The binder covers a largely helical face of anhydro-N-acetylmuramic acid kinase from Mergibacter septicus, where aromatic and aliphatic side chains surround a lysine and loops run along the edges. It is a nanobody of 113 residues, and both chains are numbered sequentially, without an antibody numbering scheme.

Target sequence: MNKRLLLLLEQLEATMQRLDIWQIDSPSFDALSSTQPFALDHLTATEWLQWIFIPKLRGLATQKQPLPSKIAVTPYLEEACKERDYLAELLPAVAAIETFLLSASNPEDEV

Starting nanobody: QVQLQESGGGLVQPGGSLRLSCAASGTGFSTHAMGWYRQAPGKERELVASIIGGGTIQYAESVEGRFTISRDNVKNTLYLQMNSLKPEDTAMYYCRDFLFDSWGQGTQVTVSS

Computed backbone of the complex, before any changes:
């Protein structure tokens, strides 16, 4: 299952590069100083995906750590990027990851 | 849920050194997308050092050259090496996981003559 997540993360990265929303330069230190969830007052949603979300999940998968189950990223993207042309192509790539994480962590299947 | 635990704080004289550690007691910890913050009494919590995607490391200007953030991926531990400590560095120090927005209880660093 970690191989599936890594593939989905690679596909998300490739999608962001194709849409020209993958940055070369990292966010500023001030942008990272936020104590708010998603750094809502300093980072854009696509910056959060590139610099926080993708690297953290890739790290968990490669270090064979248990994967998170409660990440509701698509509602955040829909609101933050609702007027962007790229949302229609970005959202499915993120949703695939969210669906994978949720299906792997269904607590009813563990009983 | 990631549960973070800081350690390594203490009382030191100016010019001294301390090494802080951050480790998880729960599941889902990785040393990617992590940061160290500090909070002095009566002040807001401030970012001191961070590691984000691509291995990018950034420091607050007030600590650059004196503090070093690092990670040990085998032990799954984040570190903050603090050298040339000043009274102004006195604060509660916290590690933070940027994805889960998780904080530890903190470890106190006190620098006084």
């Amino acid at each position: 299952m970690n191989k599936r997540l890594l593939l989905l993360l690679e596909q998300l990265e490739a999608t962001m590069q194709r849409l020209d929303i993958w940055q070369i330069d990292s966010p500023s230190f001030d942008a990272l100083s936020s104590t708010q969830p998603f750094a809502l007052d300093h980072l854009t949603a696509t910056e959060w995906l590139q610099w926080i979300f993708i690297p953290k999940l890739r790290g968990l998968a490669t270090q064979k750590q248990p994967l998170p189950s409660k990440i509701a990223v698509t509602p955040y993207l829909e609101e933050a990027c609702k007027e962007r042309d790229y949302l229609a192509e970005l959202l499915p790539a993120v949703a695939a990851i969210e669906t994978f994480l949720l299906s792997a962590s269904n607590p009813e299947d563990e009983v | 849920q990631v549960q973070l635990q800081e350690s390594g704080g203490g009382l030191v004289q100016p010019g001294g050194s301390l090494r802080l550690s951050c480790a998880a007691s729960g599941t889902g910890f990785s040393t990617h997308a992590m940061g160290w913050y500090r909070q002095a009494p009566g002040k807001e919590r401030e970012l001191v050092a961070s590691i984000i995607g691509g291995g990018t490391i950034q420091y607050a200007e007030s600590v650059e050259g004196r503090f070093t953030i690092s990670r040990d991926n085998v032990k799954n531990t984040l570190y903050l090496q603090m050298n040339s400590l000043k009274p102004e560095d006195t604060a509660m120090y916290y590690c933070r996981d940027f994805l889960f927005d998780s904080w530890g209880q903190g470890t106190q660093v006190t620098v006084s003559s």

Every complex here is a computed model, and every binding outcome is a prediction drawn from those models, not a measurement. Each candidate is compared with the baseline, the best design up to that point.

## Ile52Asn, Phe98Met and Leu99Asn

The binder's Ile52 touches target Leu32 and Trp51, its Phe98 touches target Ile52, and its Leu99 lies against target Trp48, Phe53, Lys56 and Ile71. Do Ile52Asn, Phe98Met and Leu99Asn together help or hurt predicted binding?

They hurt badly, leaving no reliable pose. Putting two polar amides on greasy surfaces is a plausible cause, though no replacement is tested alone.

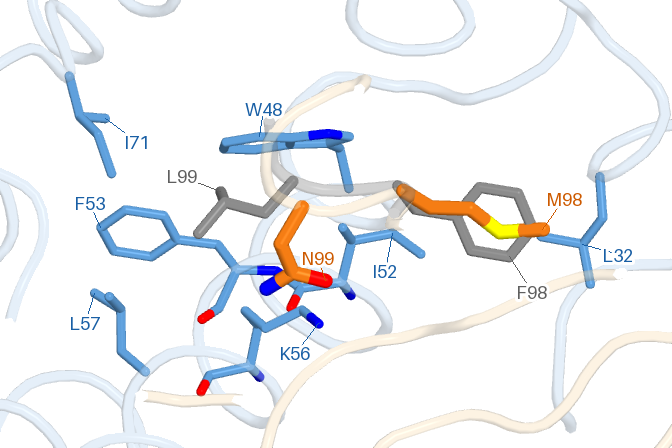
Leu99Asn and Phe98Met on the earlier pose near target Trp48, Ile52 and Phe53, with old side chains gray, new ones orange and the target blue. Dashes in these pictures mark polar contacts in a single prediction; the text follows the consensus of the predictions, so the two can differ.

## Phe98Leu

In CDR3, Phe98 rests on target Ile52. Is there any binding penalty from Phe98Leu?

None; the prediction is a bonus, and this becomes the baseline. Leucine keeps the same contact, so its smaller, nonpolar shape may simply fit better.

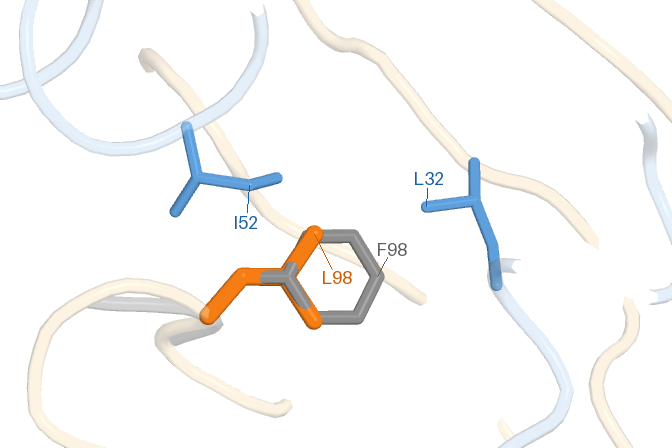
Phe98Leu beside target Leu32 and Ile52.

## Ser30Thr

Ser30 in CDR1 makes a backbone hydrogen bond to target Lys56 and touches Gly59 and Leu60. Is it true that Ser30Thr would favor binding?

False; predicted binding is about the same, and serine stays. Threonine keeps those contacts and also reaches target Gln63, apparently to little benefit.

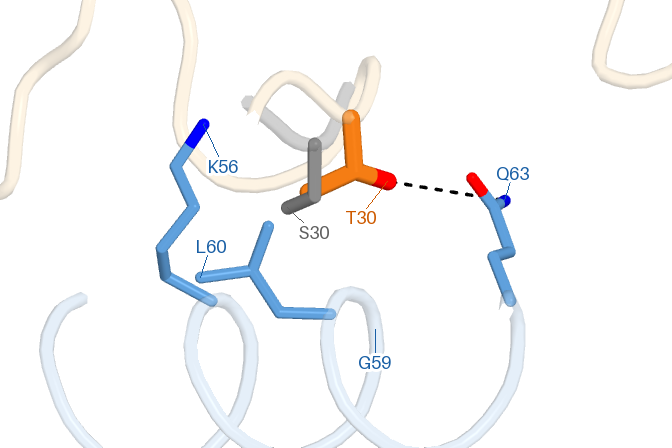
Ser30Thr with target Lys56, Gly59, Leu60 and Gln63.

## Gly53Trp, Gln58Tyr and Leu98Ala

Binder Gly53 pairs backbones with target Trp51, Gln58 bonds to target Pro27's backbone and touches target Phe29, and Leu98 meets target Ile52. How does complex formation fare with Gly53Trp, Gln58Tyr and Leu98Ala?

It is predicted to be strongly disfavored, with no convincing placement. Tryptophan could crowd the backbone pairing, but the blame cannot be apportioned.

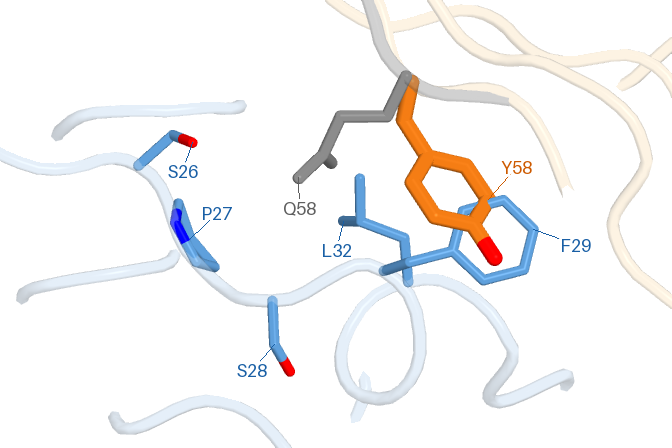
Gln58Tyr on the earlier pose, near target Pro27 and Phe29.

## Ala33Ser

Ala33 in CDR1 sits against target Ile52 and Lys56. What is the predicted effect of Ala33Ser on binding?

Positive, and serine joins the baseline. It keeps both contacts and adds a hydrogen bond to the backbone of target Ile52. A hydroxyl seems small enough to find that partner without crowding.

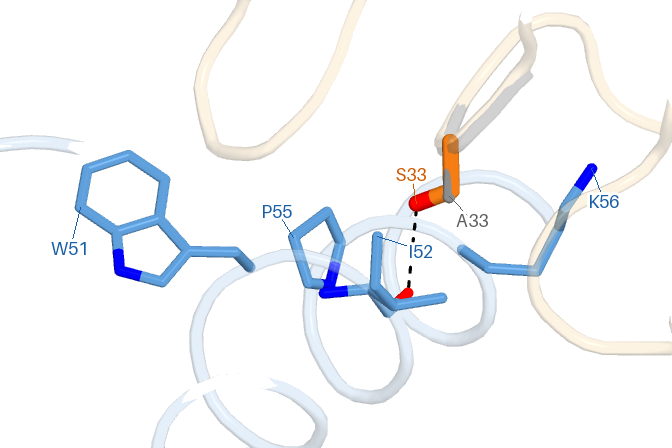
Ala33Ser beside target Ile52 and Lys56.

## Gly28Ser

Gly28 in CDR1 only grazes target Leu60 and Pro66. Is Gly28Ser a gain, a loss or a wash?

A large predicted loss, with no dependable pose. Such light contacts hardly explain it; the loop may need a backbone conformation that glycine adopts most easily.

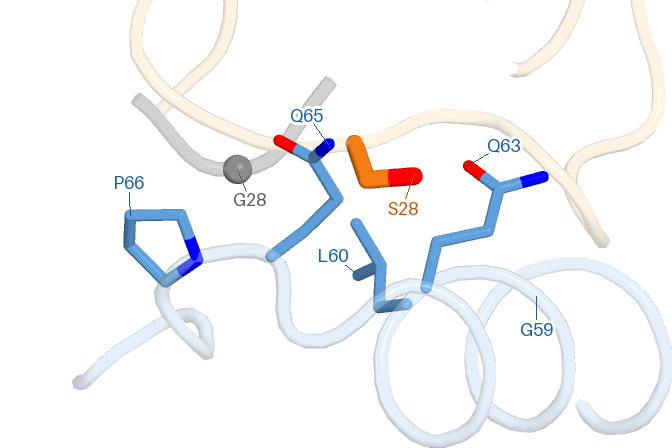
Gly28Ser on the earlier pose, near target Leu60 and Pro66.

## Gly28Asp

Does Gly28Asp, at the same glycine skimming target Leu60 and Pro66, help or hurt?

It hurts predicted binding severely, and the model cannot settle on a pose. Since neutral serine also fares poorly, losing glycine probably matters more than adding charge.

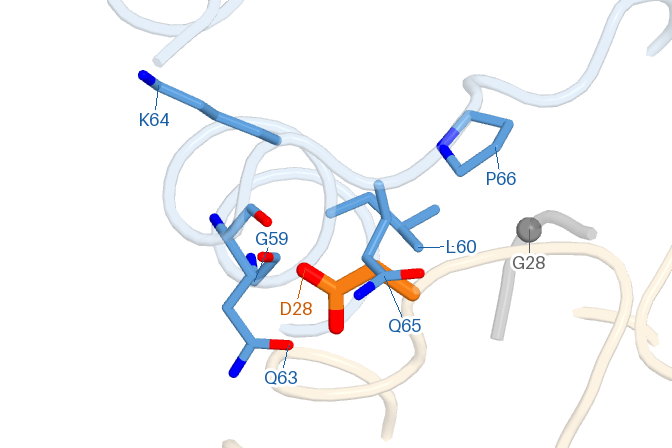
Gly28Asp on the earlier pose, near target Leu60, Gln63 and Pro66.

## Gly54Asp, Thr56Ile and Gln58Lys

In CDR2, Gly54 has no steady contact, Thr56 brushes target Ser26 and Trp51, and Gln58 engages target Pro27 and Phe29. Is there a penalty for Gly54Asp, Thr56Ile and Gln58Lys?

No, a predicted bonus, and all three are carried forward. Ile56 rests properly on target Ser26 and Trp51, while Lys58 keeps the Pro27 bond, adds one to Ser26 and touches Leu32. Asp54 still finds no steady partner. Elsewhere, the hydrogen bond to target Gln63 passes from binder Asn73 to the backbone of binder Phe29. Fuller coverage of this edge may explain the gain, which belongs to the set.

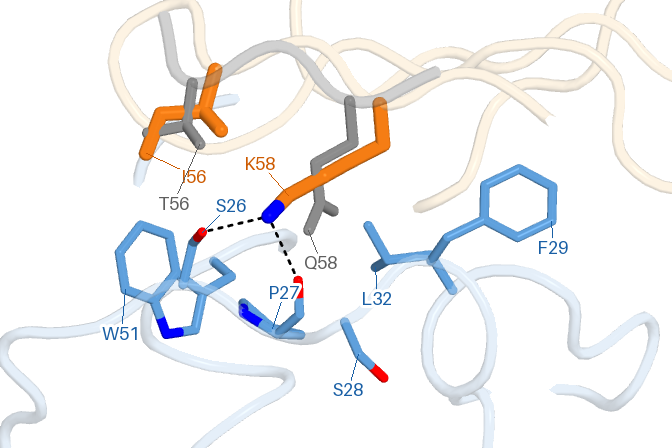
Gln58Lys and Thr56Ile with target Ser26, Pro27, Leu32 and Trp51.

## Leu99Val

Leu99 in CDR3 lies among target Trp48, Phe53, Lys56 and Leu57. Would Leu99Val favor binding, true or false?

True, by prediction, and valine enters the baseline. It trades target Leu57 for Ile52 while keeping the others, and binder Lys58 now touches target Phe29. The shorter side chain may let the loop sit more snugly.

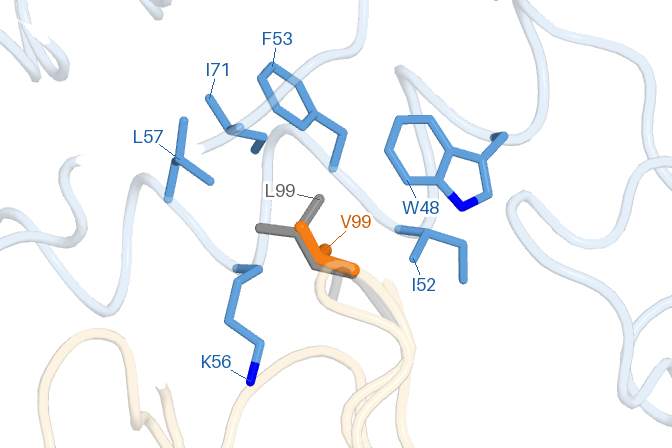
Leu99Val among target Trp48, Ile52, Phe53 and Lys56.

## Ile52Pro

The binder's Ile52 in CDR2 spans target Pro27, Leu32, Trp51 and Ile52. What does Ile52Pro do to complex formation?

It is predicted to be heavily disfavored, and no credible pose emerges. Proline has less reach and constrains the backbone, possibly disturbing the pairing between neighboring Gly53 and target Trp51.

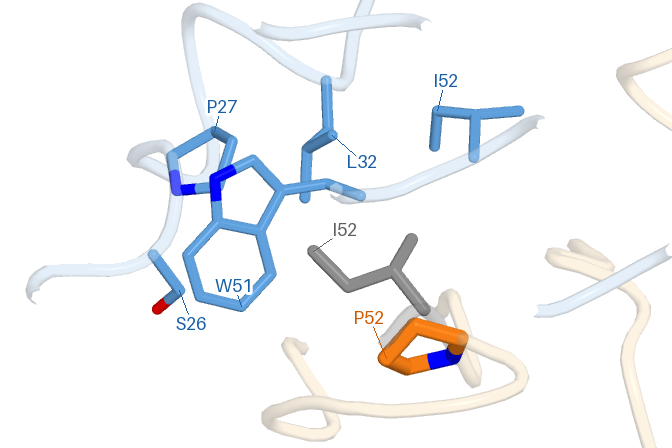
Ile52Pro on the earlier pose, near target Pro27, Leu32 and Trp51.

## Val99Thr

Val99 nestles against target Trp48, Ile52, Phe53 and Lys56. What verdict describes the predicted effect of Val99Thr?

Negative, and strongly so, with the pose left uncertain. Threonine is shaped like valine but has a hydroxyl in place of a methyl, which suggests that this pocket resists polarity.

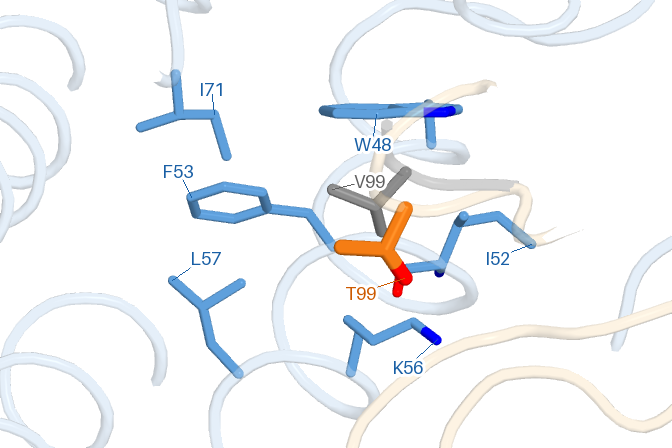
Val99Thr on the earlier pose, near target Trp48, Ile52 and Phe53.

## His32Asp, Lys58Gln and Asp101Glu

Binder His32 meets target Pro55, Lys56 and Gly59; Lys58 meets target Ser26, Pro27, Phe29 and Leu32; and Asp101 touches target Pro37. Do His32Asp, Lys58Gln and Asp101Glu amount to a gain, a loss or a wash?

A predicted loss. Asp32 gives up target Gly59, Gln58 gives up Ser26 and Leu32, and Glu101 stays on Pro37. Binder Ile52 also leaves target Trp51. Thinner packing may be responsible, though no single replacement is isolated.

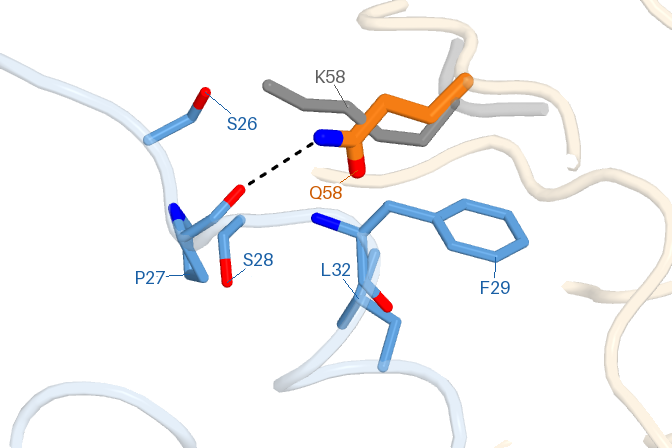
Lys58Gln with target Ser26, Pro27, Phe29 and Leu32.

## Phe100Asn

Phe100 in CDR3 covers target Leu60, Pro68 and Ile71. Does Phe100Asn help or hurt predicted binding?

It hurts greatly. Asparagine only skims target Lys56, and the binder shifts, with Thr27 and Ser30 losing their holds on target Pro66, Lys56 and Leu60. The ring seems to anchor this side of the interface.

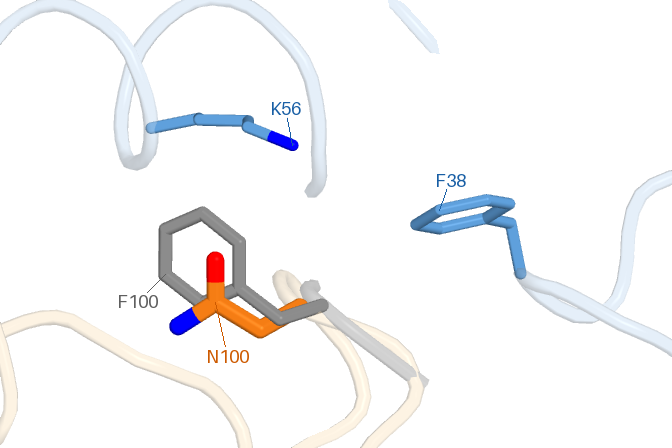
Phe100Asn with the old binder laid onto the new pose, near target Phe38 and Lys56.

## Ser33Glu, Ile56Asn and Asp101Ala

Binder Ser33 bonds to the backbone of target Ile52 and Lys56, Ile56 rests on target Ser26 and Trp51, and Asp101 on target Pro37. Do Ser33Glu, Ile56Asn and Asp101Ala carry a penalty?

Yes, a heavy predicted one, without a trustworthy pose. Glutamate may be too long and charged for serine's niche, although the other replacements could contribute.

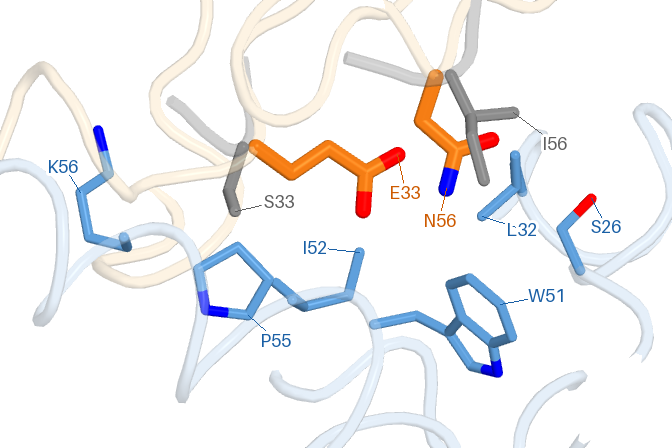
Ser33Glu and Ile56Asn on the earlier pose, near target Trp51, Ile52 and Lys56.

## Phe100Ala

With Phe100 lying across target Leu60, Pro68 and Ile71, is it true that Phe100Ala would favor binding?

False; it is predicted to disfavor binding sharply, and no firm pose appears. Alanine is nonpolar but tiny, so the patch probably needs bulk as well.

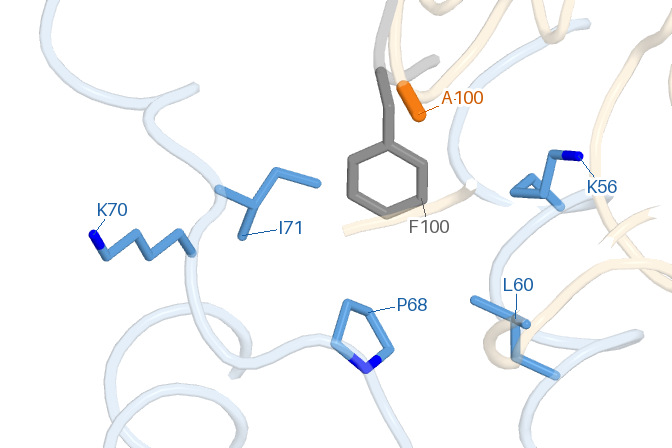
Phe100Ala on the earlier pose, near target Leu60, Pro68 and Ile71.

## Gly28Ala, Val99Tyr and Phe100Ile

Binder Gly28 lightly touches target Lys56, Leu60, Pro66 and Pro68; Val99 occupies the pocket by target Trp48 and Phe53; and Phe100 covers target Leu60, Pro68 and Ile71. How does complex formation respond to Gly28Ala, Val99Tyr and Phe100Ile?

It is predicted to be much less favorable. Ala28 touches target Pro68 and Tyr99 spreads to Leu57, Pro68 and Ile71, but Ile100 keeps only Ile71. Farther off, binder Ile56 loses its contacts. The set may unseat CDR2, so extra contacts in one place need not mean a better fit.

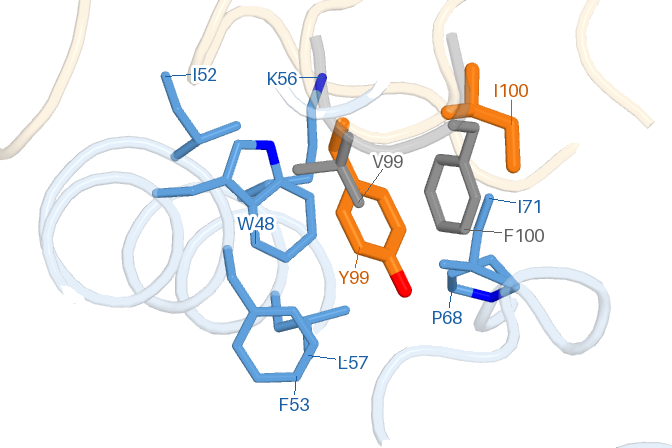
Val99Tyr and Phe100Ile with target Trp48, Phe53, Pro68 and Ile71.

## Ile56Thr, Arg96Glu and Asp101Glu

Binder Ile56 touches target Ser26 and Trp51, Arg96 bonds to the backbone of target Ser34, Thr35 and Gln36, and Asp101 touches target Pro37. What is the predicted effect of Ile56Thr, Arg96Glu and Asp101Glu?

Negative, by a wide margin, with no reliable placement. Glutamate cannot donate hydrogen bonds as arginine does, making Arg96Glu a suspect, though it is not tested alone.

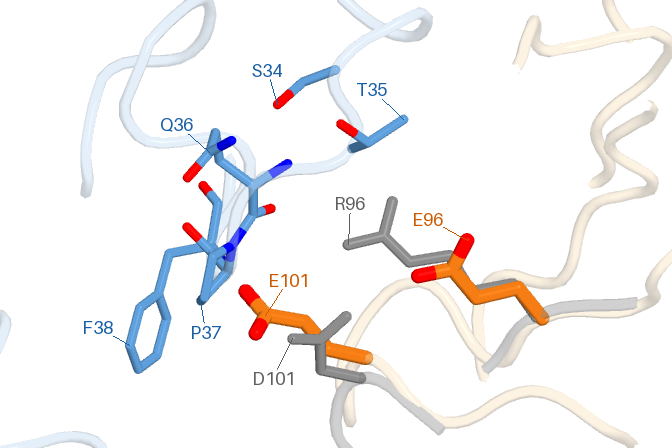
Arg96Glu and Asp101Glu on the earlier pose, near target Ser34, Thr35, Gln36 and Pro37.

## Leu98Ile

Binder Leu98 leans on target Ile52. Is Leu98Ile a gain, a loss or a wash?

A large predicted loss. Isoleucine touches the same residue, so the contacts offer no explanation. Branching nearer the backbone might strain CDR3.

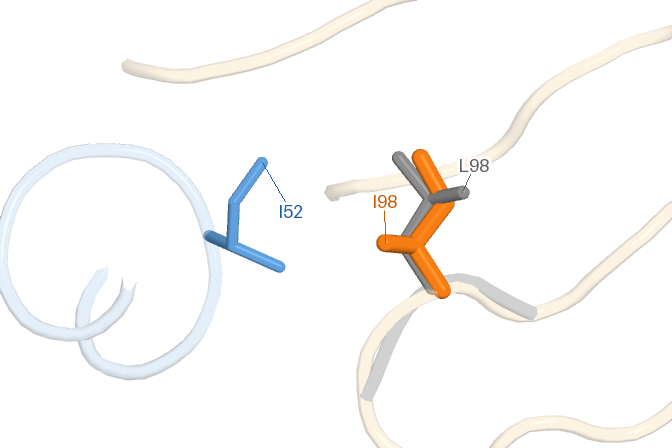
Leu98Ile beside target Ile52.

## Arg96Tyr

Arg96 in CDR3 lies on target Thr35 and bonds to the backbone from Ser34 to Gln36. Does Arg96Tyr help or hurt?

It hurts predicted binding greatly, leaving the pose unresolved. A lone hydroxyl on a rigid ring probably cannot replace arginine's spread of hydrogen-bond donors.

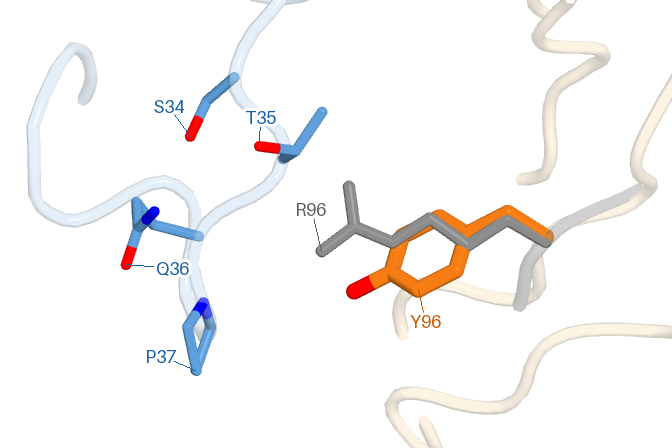
Arg96Tyr on the earlier pose, near target Ser34, Thr35 and Gln36.

## What the target wants

The best design overall carries Ala33Ser, Gly54Asp, Thr56Ile, Gln58Lys, Phe98Leu and Leu99Val. It is predicted to bind far better than the start, with a confidently modeled interface.

Final nanobody: QVQLQESGGGLVQPGGSLRLSCAASGTGFSTHSMGWYRQAPGKERELVASIIGDGIIKYAESVEGRFTISRDNVKNTLYLQMNSLKPEDTAMYYCRDLVFDSWGQGTQVTVSS

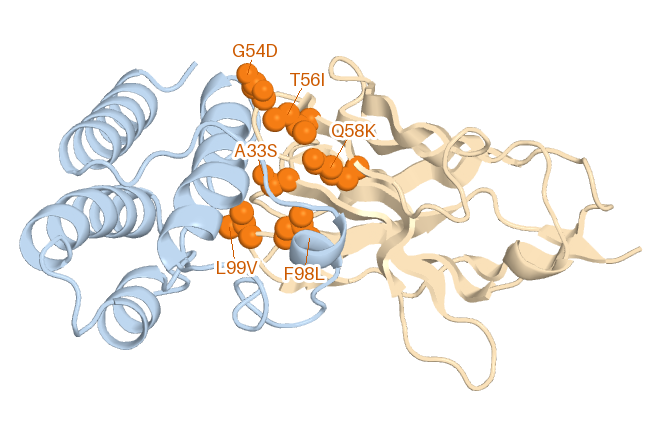
The final complex, with the target pale blue, the binder pale orange and side chains that differ from the start as orange spheres.

The predictions favor a closely fitted, nonpolar CDR3: Leu98 on target Ile52, Val99 in the pocket by target Trp48 and Phe53, and Phe100 across target Leu60, Pro68 and Ile71. They also favor donors for the target's backbone, with a small serine at binder position 33 and an arginine at 96. Binder Asp97 keeps a salt bridge to target Lys56, though its importance is untested.

In CDR2, the models favor Ile52 against target Leu32 and Trp51, with Ile56 and Lys58, gained as a set alongside Asp54, covering the edge near target Ser26. Binder position 30 accepts serine or threonine. The predictions argue against replacing binder Gly28 or Arg96, putting proline at 52 or isoleucine at 98, making 99 polar, or removing the ring at 100.